The target, a lipocalin family protein from Mucilaginibacter: MKYLIFTLLTAMIIEVSACKKNNHEVIANTTLTGKWKLARNKISSGGPMYWVKAANTTNVLFNNDSTLGGTTFPDFKQYTIKDSVTLTLTDDDKTQYQNYRYEIKGDSLNMSLSGPIICIEGCIMQFIKD

The starting binder, a nanobody: QVQLQESGGGLVQPGGSLRLSCAASGSGSRILSMGWYRQAPGKQREQVATIYNRDYTAYADSVKGRFTISRDNAKNTVYLQMNSLKPEDTAVYYCNALYLDPNYAFRSSWGQGTQVTVSS

In silico complex, binder last:
């Protein structure tokens, strides 16, 4: 039964994997934990959005113990993976928080503000795995 | 770094009005939006009103029709006109600026907060 349940879940995951882009393999190859360098930001100057290379590279470290390191988010010290598309960053006292929509593809991580502070034009950070 | 200074809070009776101001200062940064957030004791900070580029505005449902956000670009200042105030509007009001720093990094700054108390 327990092996069958795991096998059934694995079969469903395997079917998703067999349908290409293998969501399970993508998650395994692109786990959030580790160090990421900020490479570029998608911004707008009042018109169409465009990518700009980060002038001074910052980084973010997602530790296994849910602590947050690096220099990109100096006000936040912890993170929670809320779901497959949302990260929550919090300060030491958990009095302030910010959600980010996130997407990992290969060695690339995109993050954009998803509340309480929201940006309606651009504001996408793209990181590359160290 | 963008620094923010709020003013205009105070004690007011239900049905009254207040006008909050938030002046932004800082060199080399491009402000993308400014807004007001509020926090009552024991609650999380919530959006009240935000003004974006091209004067797009967003309001919390609880304040629509009573509060108006506006901007004076010459002074880098936003205003929150609060009319028909209710006891439920009692909170510390914080100004926030989302900005692009000179290195093209997205950052936000918070003011120190101004107290608004609506009570009889």
């Amino acid at each position: 039964m327990k092996y069958l349940i795991f096998t059934l879940l694995t079969a469903m995951i395997i079917e998703v994997s067999a349908c290409k882009k293998n969501n399970h393999e993508v998650i395994a190859n692109t786990t959030l934990t580790g160090k990421w360098k900020l490479a570029r930001n998608k911004i707008s100057s009042g018109g169409p959005m465009y990518w700009v290379k980060a002038a001074n590279t910052t980084n973010v470290l997602f530790n296994n113990d849910s602590t947050l390191g690096g220099t990109t988010f100096p006000d936040f010290k912890q993170y929670t993976i809320k779901d497959s598309v949302t990260l929550t960053l919090t300060d030491d006292d958990k009095t302030q928080y910010q959600n980010y929509r996130y997407e990992i593809k290969g060695d690339s991580l995109n993050m954009s503000l998803s509340g309480p502070i929201i940006c309606i034009e651009g504001c996408i950070m793209q990181f590359i795995k160290d | 770094q963008v620094q923010l200074q709020e003013s205009g809070g105070g004690l007011v009776q239900p049905g009254g009005s207040l006008r909050l101001s938030c002046a932004a200062s800082g060199s080399g940064s491009r402000i993308l939006s400014m807004g007001w957030y509020r926090q009552a004791p024991g609650k999380q900070r919530e959006q009240v009103a935000t003004i974006y580029n091209r004067d797009y505005t967003a309001y919390a449902d609880s304040v629509k029709g009573r509060f108006t956000i506006s901007r004076d670009n010459a002074k880098n200042t936003v205003y929150l006109q609060m009319n028909s105030l209710k006891p439920e509007d009692t909170a510390v009001y914080y100004c926030n600026a989302l900005y692009l720093d000179p290195n093209y990094a997205f950052r936000s700054s918070w003011g120190q907060g101004t107290q608004v108390t609506v009570s009889s």

The site combines hydrophobic strand residues of the target, including Ile43, Leu113 and Met125, with loops around Gly46, Ala55, Thr72 and Ile120. Numbering runs sequentially along each chain and follows no antibody scheme. However plausible they look, all structures and binding effects here are computed, not measured.

## Trial 1: F106W+R107L

With F106W+R107L in CDR3, would the binder hold the target more firmly?

Prediction: No, less firmly.

Trp106 meets the same target residues as phenylalanine (Asn41, Ile43 and Cys123), so its bulk finds no new partner. Leu107 loses arginine's faint contact with target Pro74. Either mutation could be responsible.

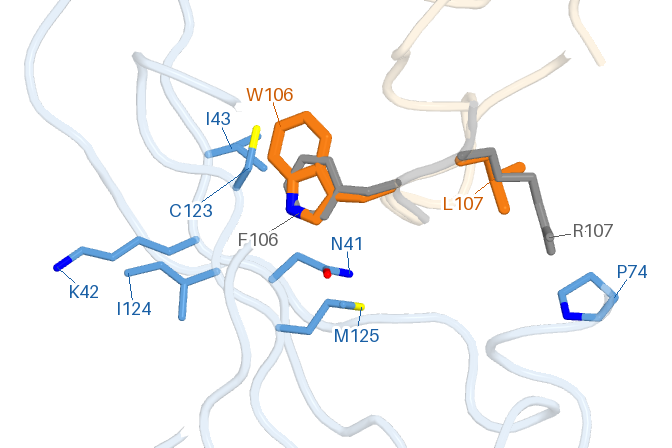
F106W+R107L, with old side chains gray, new ones orange, and target residues including Ile43, Pro74 and Cys123 blue. In every panel, a dashed line is a polar contact in that particular model; some don't hold up in repeat predictions, and the text doesn't count them.

## Trial 2: N103H

Is the CDR3 variant N103H better, worse or a tie?

Prediction: A tie.

Asn103 hydrogen-bonds to target Asn56, whereas histidine only grazes Ala55, Thr57 and Thr58. A new bond from binder Arg30 to target Ser45 may compensate. The starting binder remains the parent sequence.

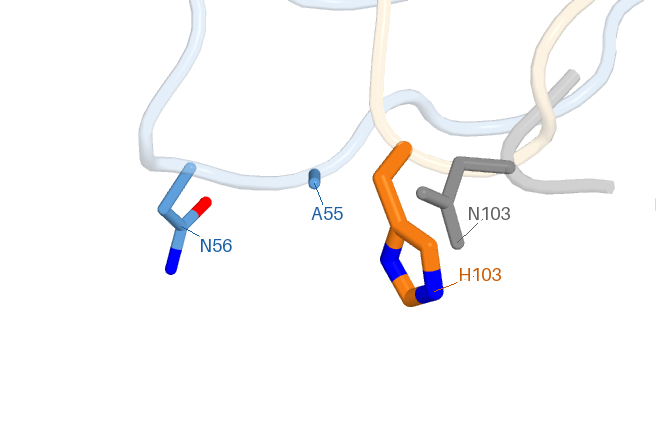
N103H beside target Ala55 and Asn56.

## Trial 3: N103D+Y104N

Is N103D+Y104N worth making?

Prediction: Probably, yes. A gain in binding is expected.

Asp103 trades the bond to target Asn56 for a backbone-to-backbone hydrogen bond with Ala55. Asn104 keeps tyrosine's contacts with target Asn41 and Val52 and adds a bond to the Lys53 backbone. Short polar residues may suit this accessible stretch of backbone, though neither mutation can be credited alone. Both enter the parent sequence.

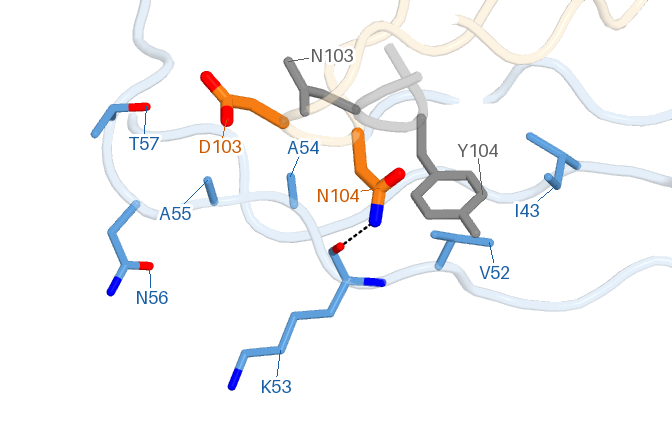
N103D+Y104N along target Val52, Lys53 and Ala55.

## Trial 4: R107Y

What does R107Y do to affinity?

Prediction: Computed affinity falls sharply.

In this parent sequence, Arg107 hydrogen-bonds to the backbone of target Thr71 and Thr72. Tyrosine merely brushes Thr58 and Thr72. Arginine's reach and multiple donors probably suit the loop's carbonyls in a way a rigid ring cannot match. Arg107 stays.

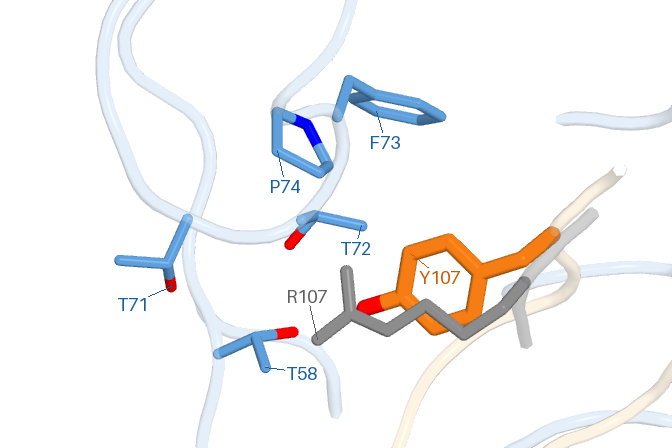
R107Y near target Thr58, Thr71 and Thr72.

## Trial 5: F106L

Is F106L an upgrade over the parent sequence?

Prediction: Yes, it is an upgrade.

Phe106 rests against target Leu113, Cys123 and Met125, and leucine keeps only Cys123 and Met125. The contacts alone do not explain the gain, although a smaller aliphatic side chain may fit this hydrophobic patch more comfortably. Leu106 is carried forward.

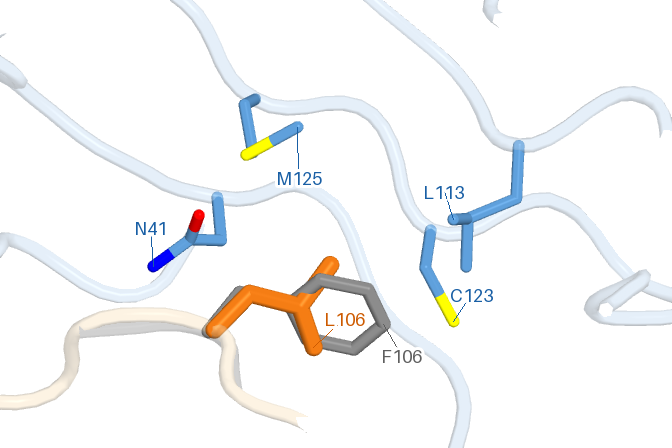
F106L with target Leu113, Cys123 and Met125.

## Trial 6: R30K

Does R30K, in CDR1, help or harm binding?

Prediction: Neither, really.

Lysine preserves the positive charge and arginine's hydrogen bonds to target Ser45 and Tyr50, so either donor appears adequate. The parent sequence keeps Arg30.

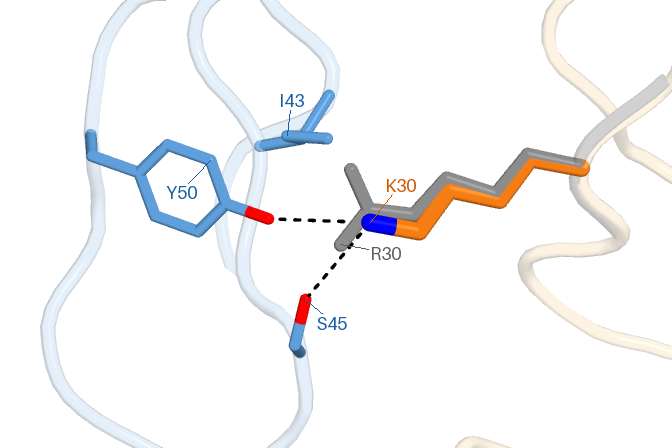
R30K near target Ser45 and Tyr50.

## Trial 7: L98P

Would L98P, in CDR3, give the binder a firmer hold?

Prediction: No, a far weaker hold is expected.

Leu98 lies against target Leu113 and Cys119, while proline reaches only Cys119. Proline also restricts the backbone and lacks an amide hydrogen, so it may distort the base of CDR3. Leucine stays.

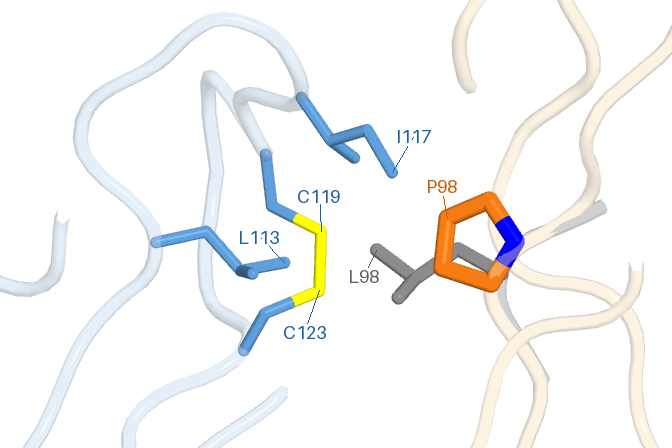
L98P beside target Leu113 and Cys119.

## Trial 8: Y52V+L106Y

Better, worse or a tie: where does Y52V+L106Y land?

Prediction: Worse.

In CDR2, Val52 still touches target Ile120 but loses tyrosine's Cys119 contact and its bond to the Ile118 backbone. Tyr106 adds contact with target Leu113, but restores a ring where leucine outperforms phenylalanine. Either change may outweigh the contacts gained elsewhere, and neither is kept.

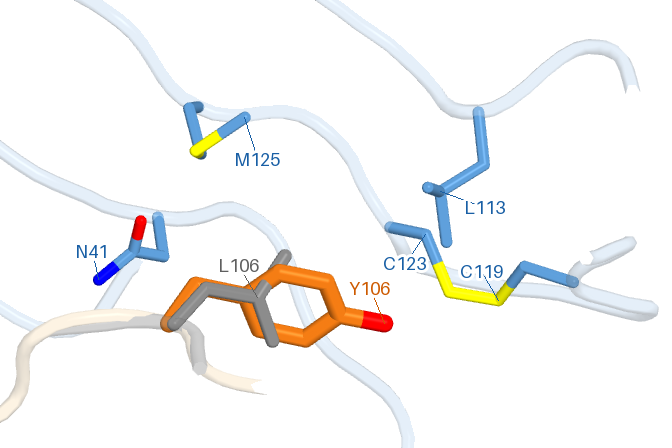
L106Y among target Leu113, Cys123 and Met125.

## Trial 9: Y52H+L106N

Would Y52H+L106N be worthwhile?

Prediction: Probably not; binding is expected to fall.

His52 stays against target Cys119 and Ile120 but drops the bond to Ile118. Asn106 retains target Met125 and loses Cys123. A polar amide plausibly suits this sulfur-rich patch less well than leucine, though the pairing leaves the cause open.

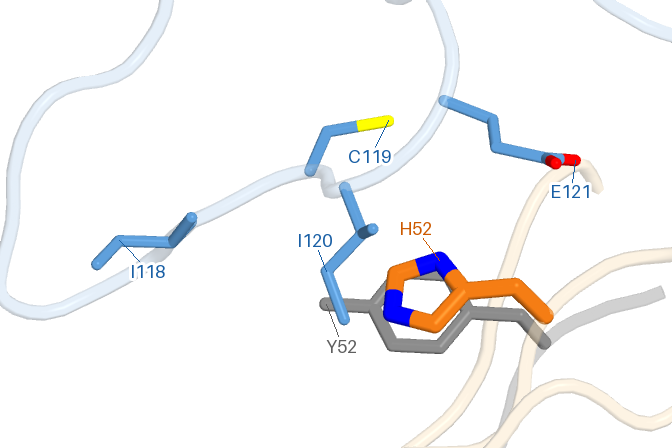
Y52H beside target Ile118, Cys119 and Ile120.

## Trial 10: L106G+R107G

How does affinity respond to L106G+R107G?

Prediction: Modelled affinity drops steeply.

Glycines remove the side chains that meet target Cys123 and Met125 and bond to Thr71 and Thr72, and may also loosen CDR3. The variant cannot be placed reliably on the target, so its contacts are unknown.

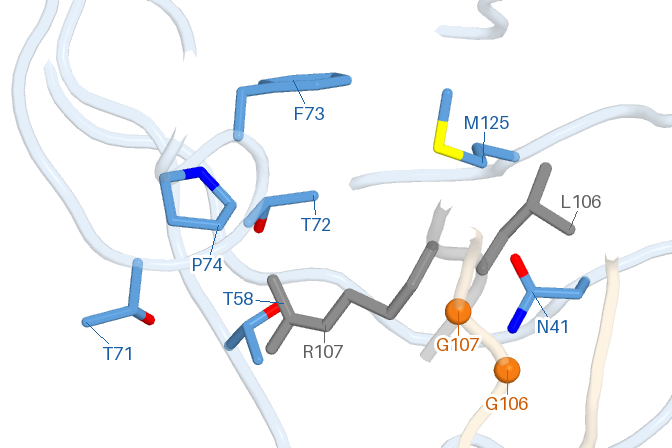
L106G+R107G with target Thr71, Thr72 and Met125.

## Trial 11: R30H+R54K

Does R30H+R54K improve on the parent sequence?

Prediction: No, it is a sideways move.

His30 keeps the bond to target Ser45 but loses the one to Tyr50. In CDR2, Lys54 touches target Gly46 as arginine does and adds a bond to its backbone. These changes may cancel or simply matter little; neither is adopted.

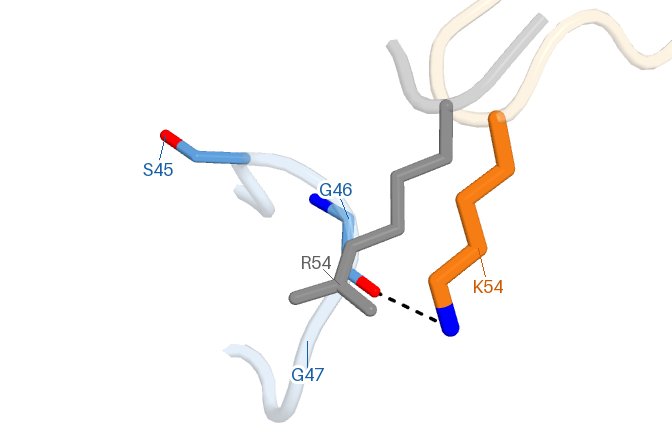
R54K beside target Ser45, Gly46 and Gly47.

## Trial 12: Y56H+N104G

Plainly, does Y56H+N104G help or harm?

Prediction: Neither, to any clear degree.

CDR2's Tyr56 only skims target Gly46 and Glu121, whereas histidine settles against the first and hydrogen-bonds to the second. Gly104 keeps its backbone bond to target Asn41 but loses Val52, Lys53 and Ala54. One loop's gain may offset the other's loss. The parent sequence stands.

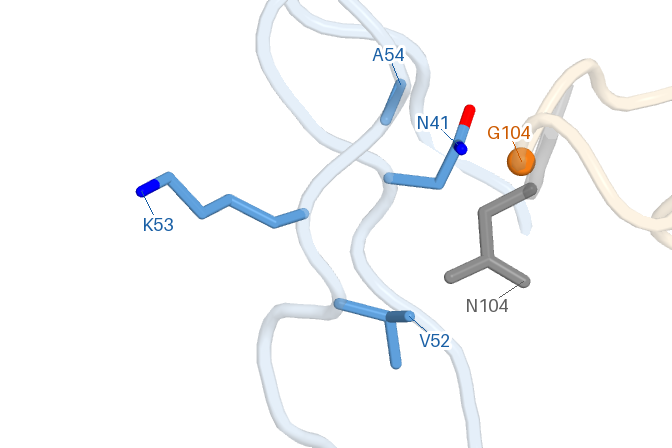
N104G near target Asn41, Val52, Lys53 and Ala54.

## Trial 13: L100I+N104D

Would the binder grip more firmly with L100I+N104D in CDR3?

Prediction: No, the modelled grip is much weaker.

Ile100 keeps target Asn41 and adds Ile43. Asp104 loses target Val52 and bonds to the backbone of Ala55 instead of Lys53, while binder Asp103 loses its hold on Ala55. Aspartate lacks asparagine's side-chain donor, and adjacent negative charges may unsettle the loop, but L100I could also contribute. Both are dropped.

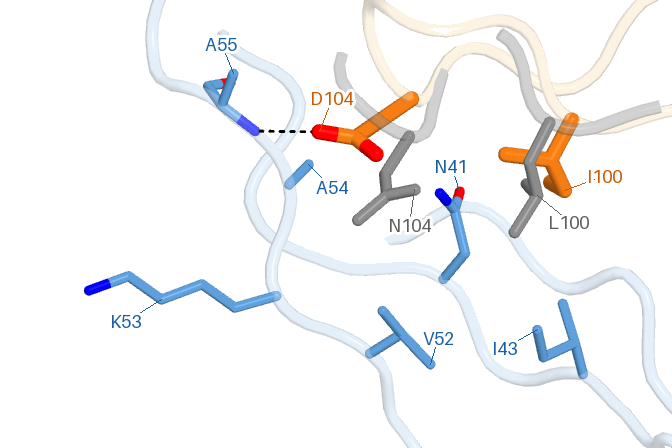
L100I+N104D with target Asn41, Ile43, Lys53 and Ala55.

## Trial 14: S33L+Y52N

Should we call S33L+Y52N better, worse or a tie?

Prediction: Better.

CDR1's Ser33 has no lasting target contact, but leucine reaches Ile120. Asn52 also touches target Ile120, giving up tyrosine's Ile118 bond and Cys119 contact, and binder Ala58 joins in. Shrinking one side chain while enlarging another may cradle Ile120 better. The pair enters the parent sequence and shares the credit.

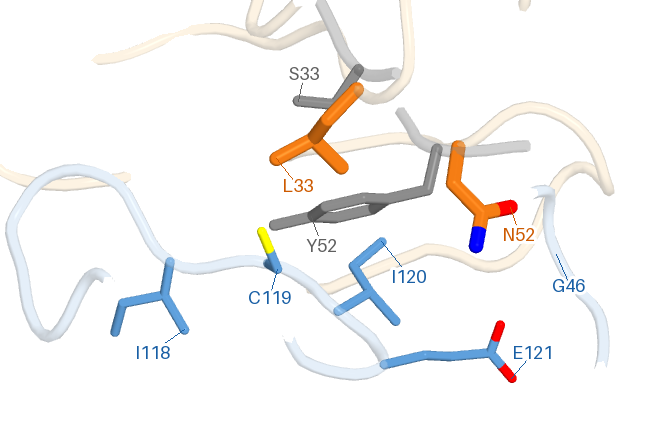
S33L+Y52N around target Ile118, Cys119 and Ile120.

## Trial 15: L98V+D103M

Is there anything to gain from L98V+D103M?

Prediction: Not for binding; no change is expected.

Val98 keeps target Leu113 and adds Cys119. Met103 loses aspartate's bond to target Thr57 but preserves the backbone pairing with Ala55, which may explain why such a different side chain is tolerated. Neither mutation is retained.

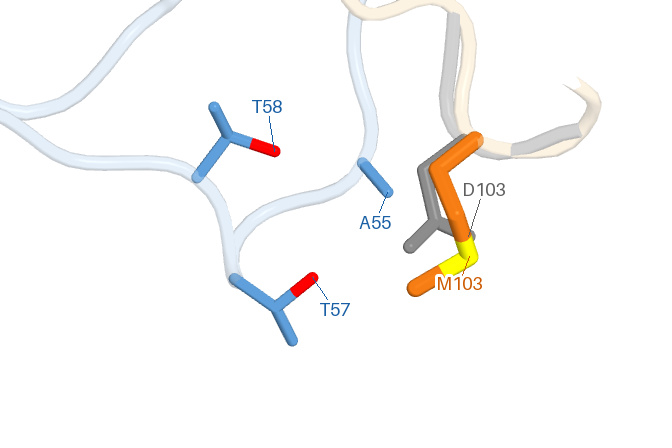
D103M near target Ala55, Thr57 and Thr58.

## What does this target want?

The best design carries S33L+Y52N+N103D+Y104N+F106L. It is predicted to bind far better than the starting binder, with a confidently modelled interface.

Its sequence: QVQLQESGGGLVQPGGSLRLSCAASGSGSRILLMGWYRQAPGKQREQVATINNRDYTAYADSVKGRFTISRDNAKNTVYLQMNSLKPEDTAVYYCNALYLDPDNALRSSWGQGTQVTVSS

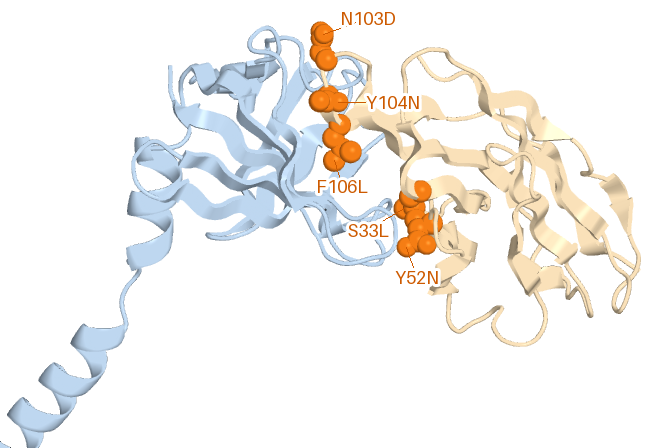
The whole final complex, with the target pale blue, the binder pale orange and side chains that differ from the start as orange spheres.

In the binder's CDR3, the predictions favor arginine at 107 for the target backbone at Thr71 and Thr72, leucine at 106 against Cys123 and Met125, and an aliphatic residue at 98 that reaches Leu113. They also favor Asp103 with Asn104 along the target backbone from Lys53 to Ala55, and Leu33 with Asn52 around target Ile120. Binder framework residues Tyr37 and Trp110 cover target Ile117, though neither is varied here.

Binder positions 30 and 103 appear tolerant. The predictions argue most directly against proline at 98 and tyrosine at 107. Tryptophan, tyrosine, asparagine or glycine at 106, and aspartate at 104, also look best avoided, although each appears only alongside another mutation.